Tuning a minibinder against a PTS sugar transporter subunit IIA

The target is subunit IIA of a PTS sugar transporter from Breznakia pachnodae, or possibly one domain of it. Its binding site combines a largely hydrophobic helical face, a loop, and nearby charged and polar residues. No affinity has been measured here: the structures and outcomes are all computational predictions.

Target sequence: MALIEKELICLNKEYKDKYQVIKELSLLAKDCDKVSDVEDYENTVLQREEEFSTAIGCLSAVPHGECDSVKEPFIIFSRATQSFKWDEIDVQMIFMIGLPLKNSAEIHMRILNNIAVNLTDEDFRNALLTSTNEKEIFDILQMIDK

Starting binder sequence: SEKLERKKRLIEEITKIYVDADQIVKDPGADVVIEEPKFEEGDLPEDVALIREMYEAAKQGPPGRRKARRLFREALIRLLNQ

Predicted complex (target, then binder):
């Protein structure tokens, strides 16, 4: 299975805070059969977030969690119509990561590193922030799966 | 460019420390060793100091996890804003 599927791309959202993001994207993960227990996954991501923020700059946050409710690794990409505060950092792009509880270190490293490295590319950032074409967004996001 | 390659290399270093530190906490029986970060001539002293501090925190295992996560975020923010 690909890490990023078209059904896991969620644009034109109005978010007020990280709690709304994590709840809505956890529900999307359940609706797309990526998690077997939505409350378990949501709580896992919240627990990780409360230990220390996953907002990482460049208008981006990476909420994530490893739990048994995740059968295969996945990434949800979401973009807000305007930036909002995630703790003290402006965020507009969200890469929400789901990982199985066990044997996920290698894939976790690959996903997180590839997101961060691609965020150093201004063209990658600008395209994800401004494109109105879901297919274009999907194609750009395939760079994370490489 | 040299600056872009430096950022990518350092991002890889801190991401590896971050994930390995997390693995030690989640699976205490795992035989995971946090590798010392590698630095090159031209690396900014402030980045080097921050990443070394992150490494030392990560080596502590569970007691250092919160600090390692905080320093990972600080280091990543610095690298992304350069």
């Amino acid at each position: 299975m690909a890490l990023i599927e078209k059904e896991l791309i969620c644009l034109n959202k109005e978010y007020k805070d990280k709690y709304q993001v994590i709840k809505e994207l956890s529900l999307l993960a359940k609706d797309c059969d990526k998690v077997s227990d939505v409350e378990d996954y949501e709580n896992t991501v919240l627990q990780r977030e409360e230990e220390f923020s996953t907002a990482i700059g460049c208008l981006s946050a990476v909420p994530h969690g490893e739990c048994d409710s995740v059968k295969e690794p996945f990434i949800i990409f979401s973009r807000a119509t305007q930036s909002f505060k995630w703790d003290e950092i402006d965020v507009q792009m969200i890469f929400m990561i789901g990982l199985p509880l066990k044997n996920s270190a290698e894939i976790h490293m690959r996903i997180l590193n590839n997101i961060a490295v691609n965020l150093t590319d201004e063209d990658f950032r600008n395209a994800l922030l401004t494109s109105t074409n879901e297919k274009e967004i999907f194609d750009i996001l395939q760079m994370i799966d490489k | 460019s040299e600056k872009l390659e430096r950022k990518k290399r350092l991002i890889e270093e801190i991401t590896k420390i971050y994930v390995d530190a997390d693995q030690i906490v989640k699976d205490p029986g795992a035989d995971v060793v946090i590798e010392e970060p590698k630095f090159e001539e031209g690396d900014l002293p402030e980045d080097v100091a921050l990443i070394r501090e992150m490494y030392e925190a990560a080596k502590q295992g569970p007691p250092g996890r919160r600090k390692a996560r905080r320093l990972f975020r600080e280091a990543l923010i610095r690298l992304l804003n350069q």

The 82-residue binder meets the site with its first and third helices. Each candidate makes one replacement in the template, the best design so far, and is compared with it.

What does R69Y do in the binder's third helix? Predicted affinity rises. The arginine forms a salt bridge with target E51 but also sits against the like-charged target R48. Tyrosine still packs on E51, and binder Y18 gains contact with R48. Relief from charge repulsion probably outweighs the lost bridge. This candidate becomes the template.

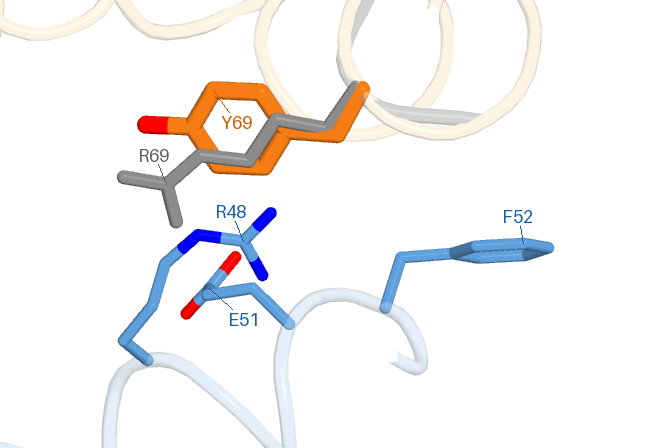
R69Y beside target R48, E51 and F52, with the old side chain gray, the new one orange and target residues blue. Only one of the repeated predictions is pictured each time, with dashes for its possible hydrogen bonds; some don't hold up in repeat predictions, and the text doesn't count them.

How does R66G, a turn earlier, compare? Predicted affinity is lower. The arginine rests on target E51 and hydrogen-bonds to the backbone of target E50 and E51, while glycine holds no lasting contact. Losing those bonds is a likely cause, and glycine's flexibility may also loosen the helix.

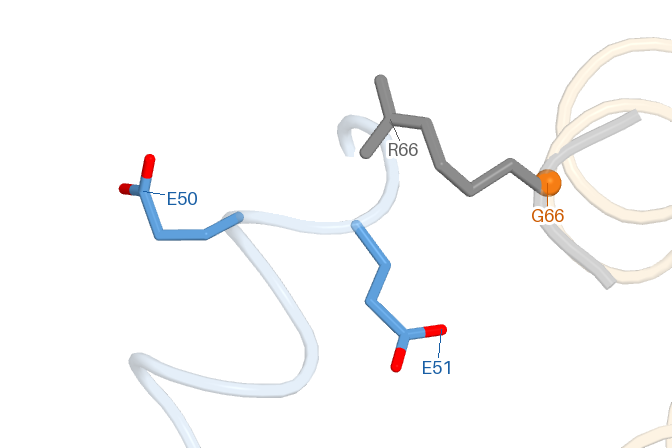
R66G with target E50 and E51.

What follows from F72L, also in the third helix? Predicted affinity falls sharply. Phenylalanine lies against target L112, which leucine does not steadily reach. Binder L76 and I77 also lose contact with target A116 and I56, respectively, suggesting that the ring supports the packing around it.

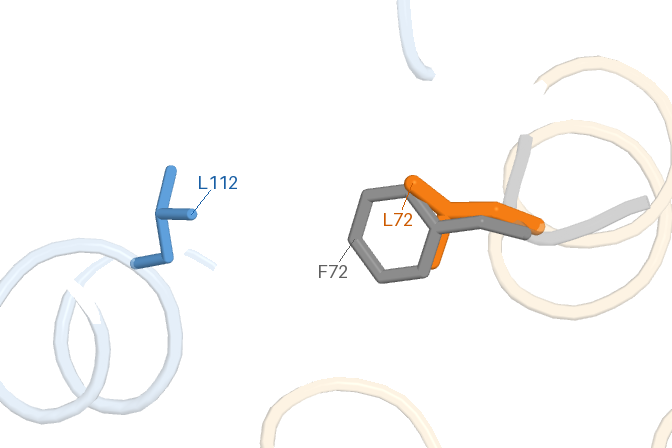
F72L with target L112.

In the first helix, what is the effect of Y18S? Predicted affinity decreases greatly. Tyrosine hydrogen-bonds to target R48 and H64 and packs against target R48 and L112. Serine keeps none of this. It too has a hydroxyl, but presumably needs the ring's length and surface to span the gap.

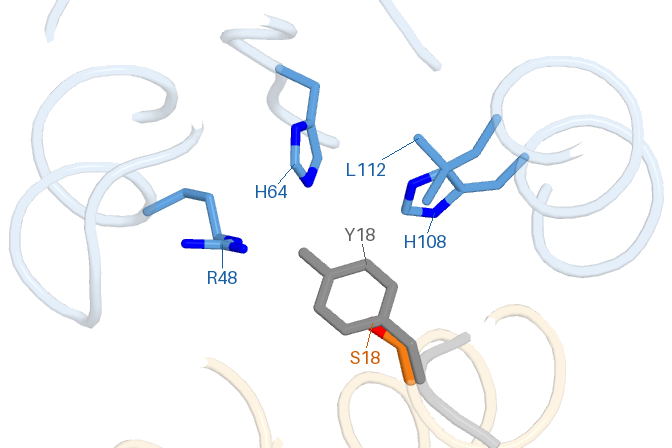
Y18S with target R48, H64, H108 and L112.

What happens with R65M in the third helix? Predicted affinity decreases. Arginine's salt bridge to target E51 disappears, and the neutral methionine finds no stable partner. That loss may matter in this template, though one replacement cannot establish that the charge is required.

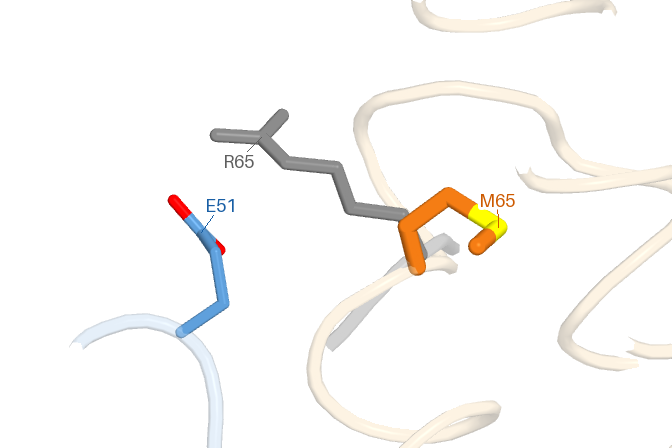
R65M with target E51.

How does E12D fare in the first helix? Predicted affinity is much lower. Glutamate packs against target M109, whereas aspartate, one carbon shorter, hydrogen-bonds to target N113. Binder Y18 also loses its bond to target H64 and its packing on target R48. With the charge unchanged, the side chain's fit seems to be what matters.

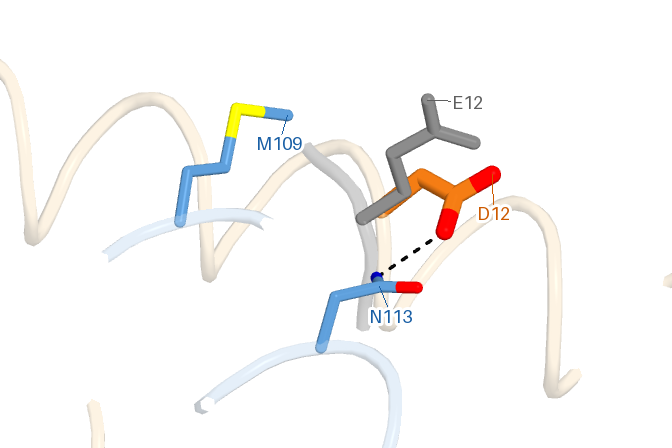
E12D with target M109 and N113.

What about L80Q, near the end of the third helix? Predicted affinity stays about the same, so the template stands. Leucine nestles among target I56, C58, L119 and T120. Glutamine instead lies along target G57 and C58 and hydrogen-bonds to the backbone of I56. The polar contact may compensate for the hydrophobic packing given up.

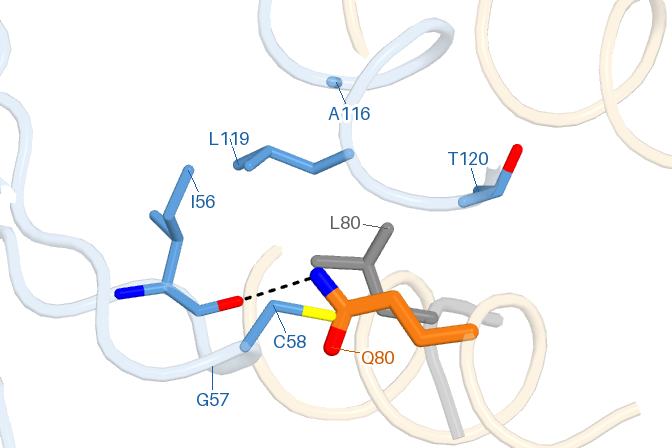
L80Q with target I56, G57, C58, A116, L119 and T120.

One turn back, what does L76Y bring? There is little change in predicted affinity. Tyrosine keeps leucine's contacts with target I56 and A116 and adds a hydrogen bond to the A116 backbone. Meanwhile binder Y18 loses its bond to target H64, and binder F72 leaves target L112. The gains and losses may cancel, and the replacement is not kept.

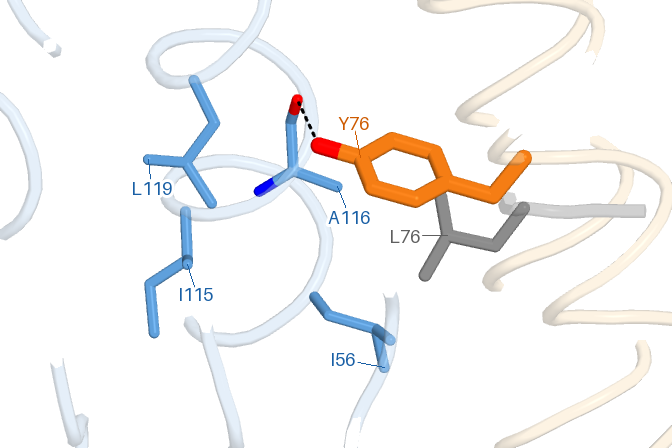
L76Y with target I56, I115, A116 and L119.

Where does R73K, in the same helix, lead? Predicted affinity falls steeply. Arginine packs on target F52 and S53, bonds to the backbone of target A55 and forms a salt bridge with target E88. Lysine retains the F52 and A55 contacts and hydrogen-bonds to S53, but loses the bridge. Arginine's longer reach and broad, flat tip probably suit this loop better than a positive charge alone.

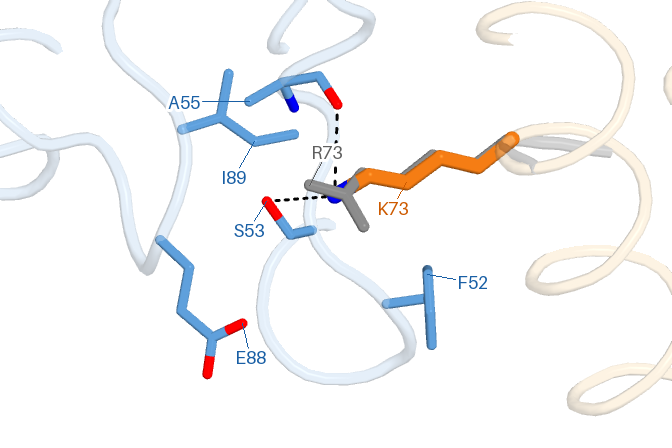
R73K with target F52, S53, A55, E88 and I89.

What comes of L4S at the start of the first helix? Predicted affinity is essentially unchanged. Leucine only grazes target T120 and serine makes no consistent contact, so there seems to be little to lose. The template keeps its leucine.

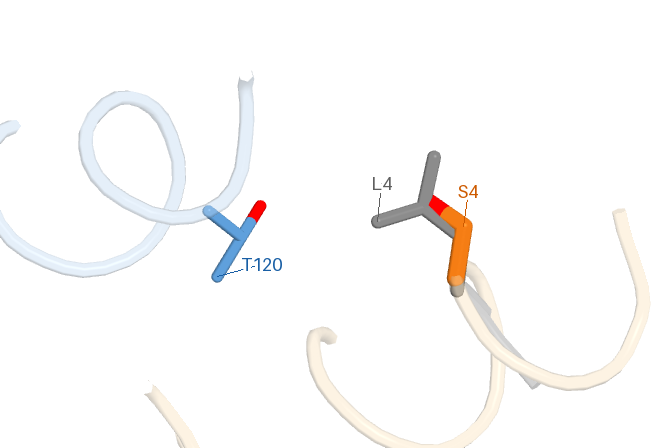
L4S with target T120.

Back in the third helix, what does R70W do? Predicted affinity increases. Arginine packs only on target F52, while tryptophan covers target F52 and S53 and hydrogen-bonds to the backbone of target E51. Elsewhere, binder Y18 gains contact with F52, binder D22 pairs with target R48, and binder R66 gives up its backbone bonds. An aromatic ring plausibly helps the binder settle around this loop. The candidate becomes the template, now carrying R69Y and R70W.

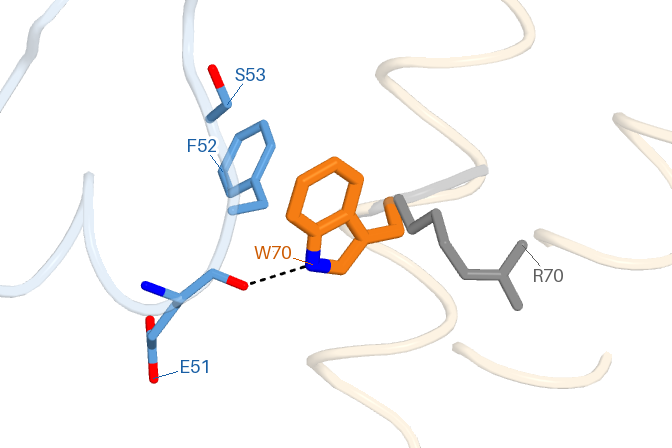
R70W with target E51, F52 and S53.

How does L4S behave on this new template? Again, predicted affinity hardly moves. A glancing contact with target T120 is lost, which suggests that the position is peripheral in either setting. Leucine stays.

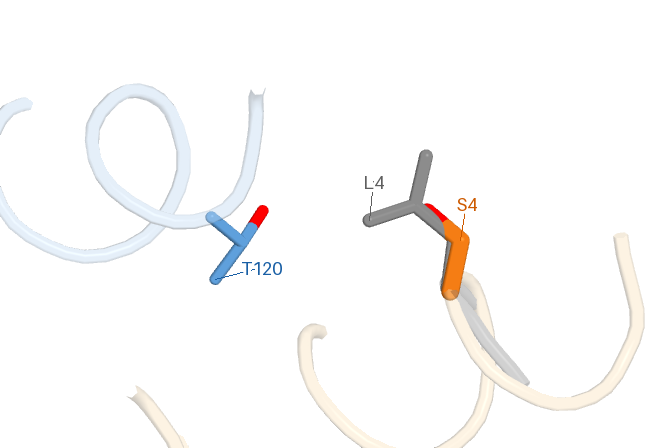
L4S on the R70W template, with target T120.

What is the result of T15N, midway along the first helix? Predicted affinity is far lower. Threonine fits against target M109, L112 and N113. Asparagine gains a hydrogen bond to N113 but leaves M109, and binder Y18 loses its hold on target F52 and H64. Threonine's compact shape and methyl group likely suit this partly hydrophobic spot better than an amide.

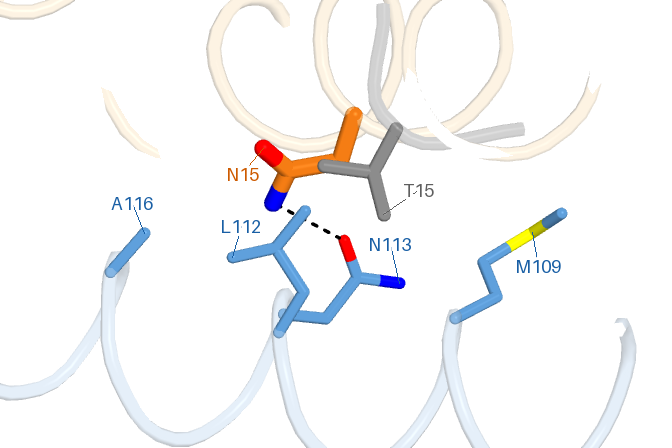
T15N with target M109, L112, N113 and A116.

How does W70F compare in the third helix? Predicted affinity remains about level, and tryptophan is retained. Phenylalanine keeps neither the backbone bond to target E51 nor steady packing on target F52 and S53. The contacts do not explain the tie. It hints that the benefit of R70W comes from removing arginine or adding a ring, more than from tryptophan's particular contacts.

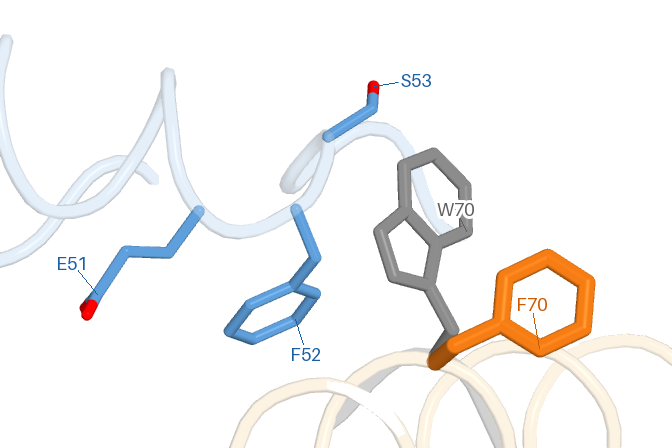
W70F with target E51, F52 and S53.

What happens with I11F in the first helix? Predicted affinity decreases sharply. Phenylalanine keeps isoleucine's contacts with target A116 and V117 and also reaches target T120. Across the interface, however, binder R66 and W70 lose contact with target E51, and W70 with target S53. The bulkier ring may shift the whole binder.

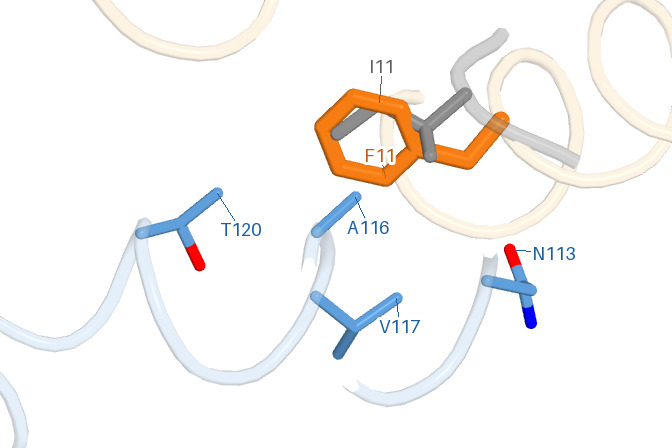
I11F with target N113, A116, V117 and T120.

What does R65I do in the third helix? Predicted affinity is about the same, and the template is unchanged. Like methionine earlier, isoleucine gives up the salt bridge to target E51 and makes no lasting contact. The contacts do not account for the different outcomes, and both side chain and template differ. The bridge appears dispensable in at least some settings.

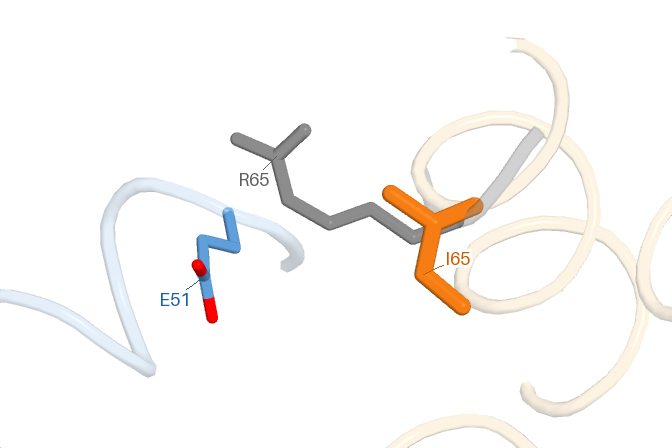
R65I with target E51.

What if Y69R restores the original residue at that position? Predicted affinity falls a long way. In this template, tyrosine packs on target R48, E51 and F52. Arginine regains the E51 salt bridge but leaves F52 and again brings a positive charge close to R48. Together with R69Y, this suggests that a neutral ring suits the spot better than the salt bridge does.

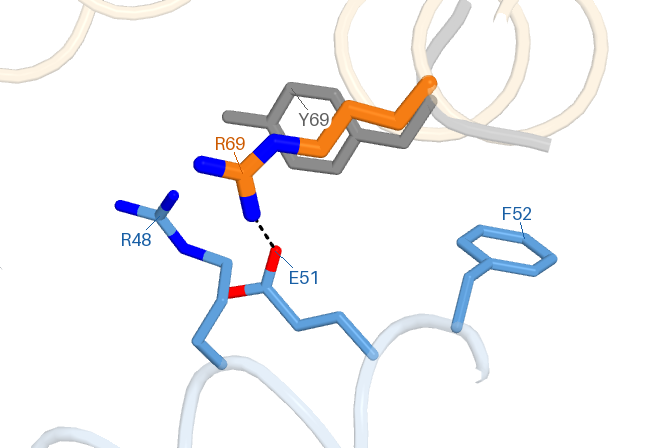
Y69R with target R48, E51 and F52.

How does K16P fare in the first helix? Predicted affinity is much lower. Both residues touch target M109, but binder Y18 loses target F52 and binder D22 loses its bridge to target R48. Proline lacks the backbone hydrogen that a helix needs for bonding, so distortion of the helix is the likely cause.

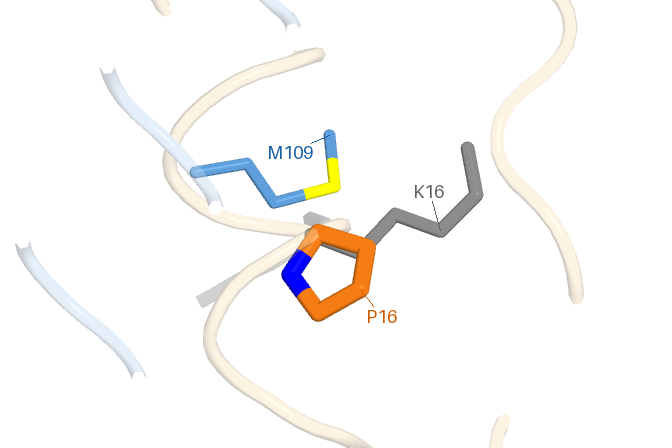
K16P with target M109.

And what is the effect of E12R, a turn earlier? Predicted affinity decreases greatly. Glutamate's packing on target M109 gives way to a faint touch on target N113, and the same binder Y18 and D22 contacts are lost. Aspartate also leaves M109, so the shared problem may be that lost fit, since charge reversal cannot explain both results.

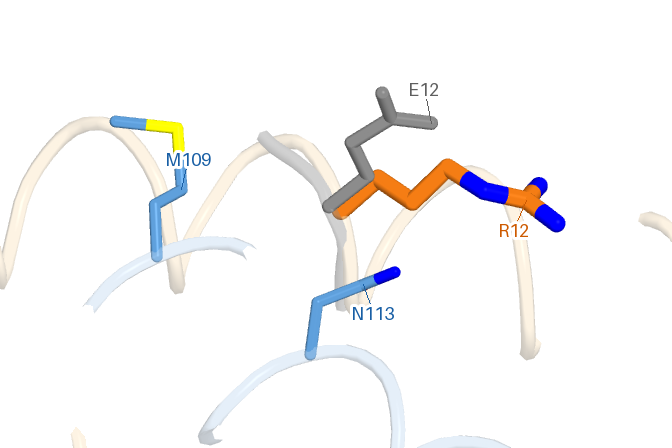
E12R with target M109 and N113.

The best design overall carries R69Y and R70W. Its predicted affinity is far higher than that of the starting binder, and its interface is modelled with confidence.

Final binder sequence: SEKLERKKRLIEEITKIYVDADQIVKDPGADVVIEEPKFEEGDLPEDVALIREMYEAAKQGPPGRRKAYWLFREALIRLLNQ

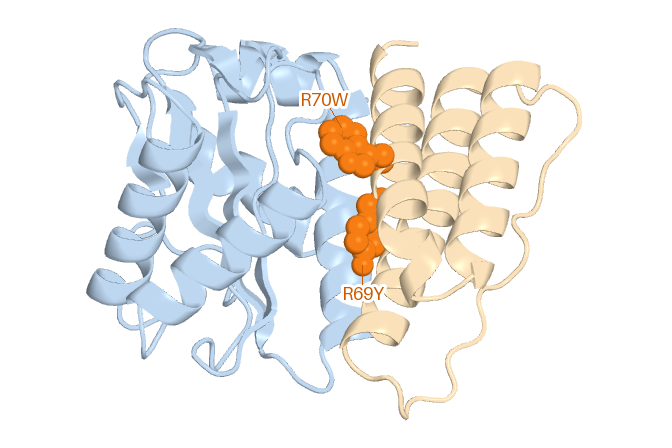
The final complex, with the target pale blue, the binder pale orange and the side chains that differ from the start as orange spheres.

What does this target want from a binder? Along the target's helical face, from M109 to V117, the predictions favor a close fit from an unbroken first helix: isoleucine at binder position 11, glutamate at 12 and threonine at 15. Binder Y18 supplies a long aromatic side chain whose hydroxyl reaches target R48 and H64.

Around target R48 and the stretch from E50 to A55, they favor tyrosine at binder position 69, tryptophan or phenylalanine at 70, phenylalanine at 72, and arginine at 66 and 73. Binder positions 76 and 80 meet target I56 and tolerate tyrosine and glutamine, respectively. Position 4 matters little, and the evidence at 65 is mixed.

The predictions argue against arginine at binder position 69, smaller side chains at 18, 66 or 72, lysine at 73, extra bulk at 11 and proline at 16. They also disfavor trading packing on target M109 for a hydrogen bond to target N113.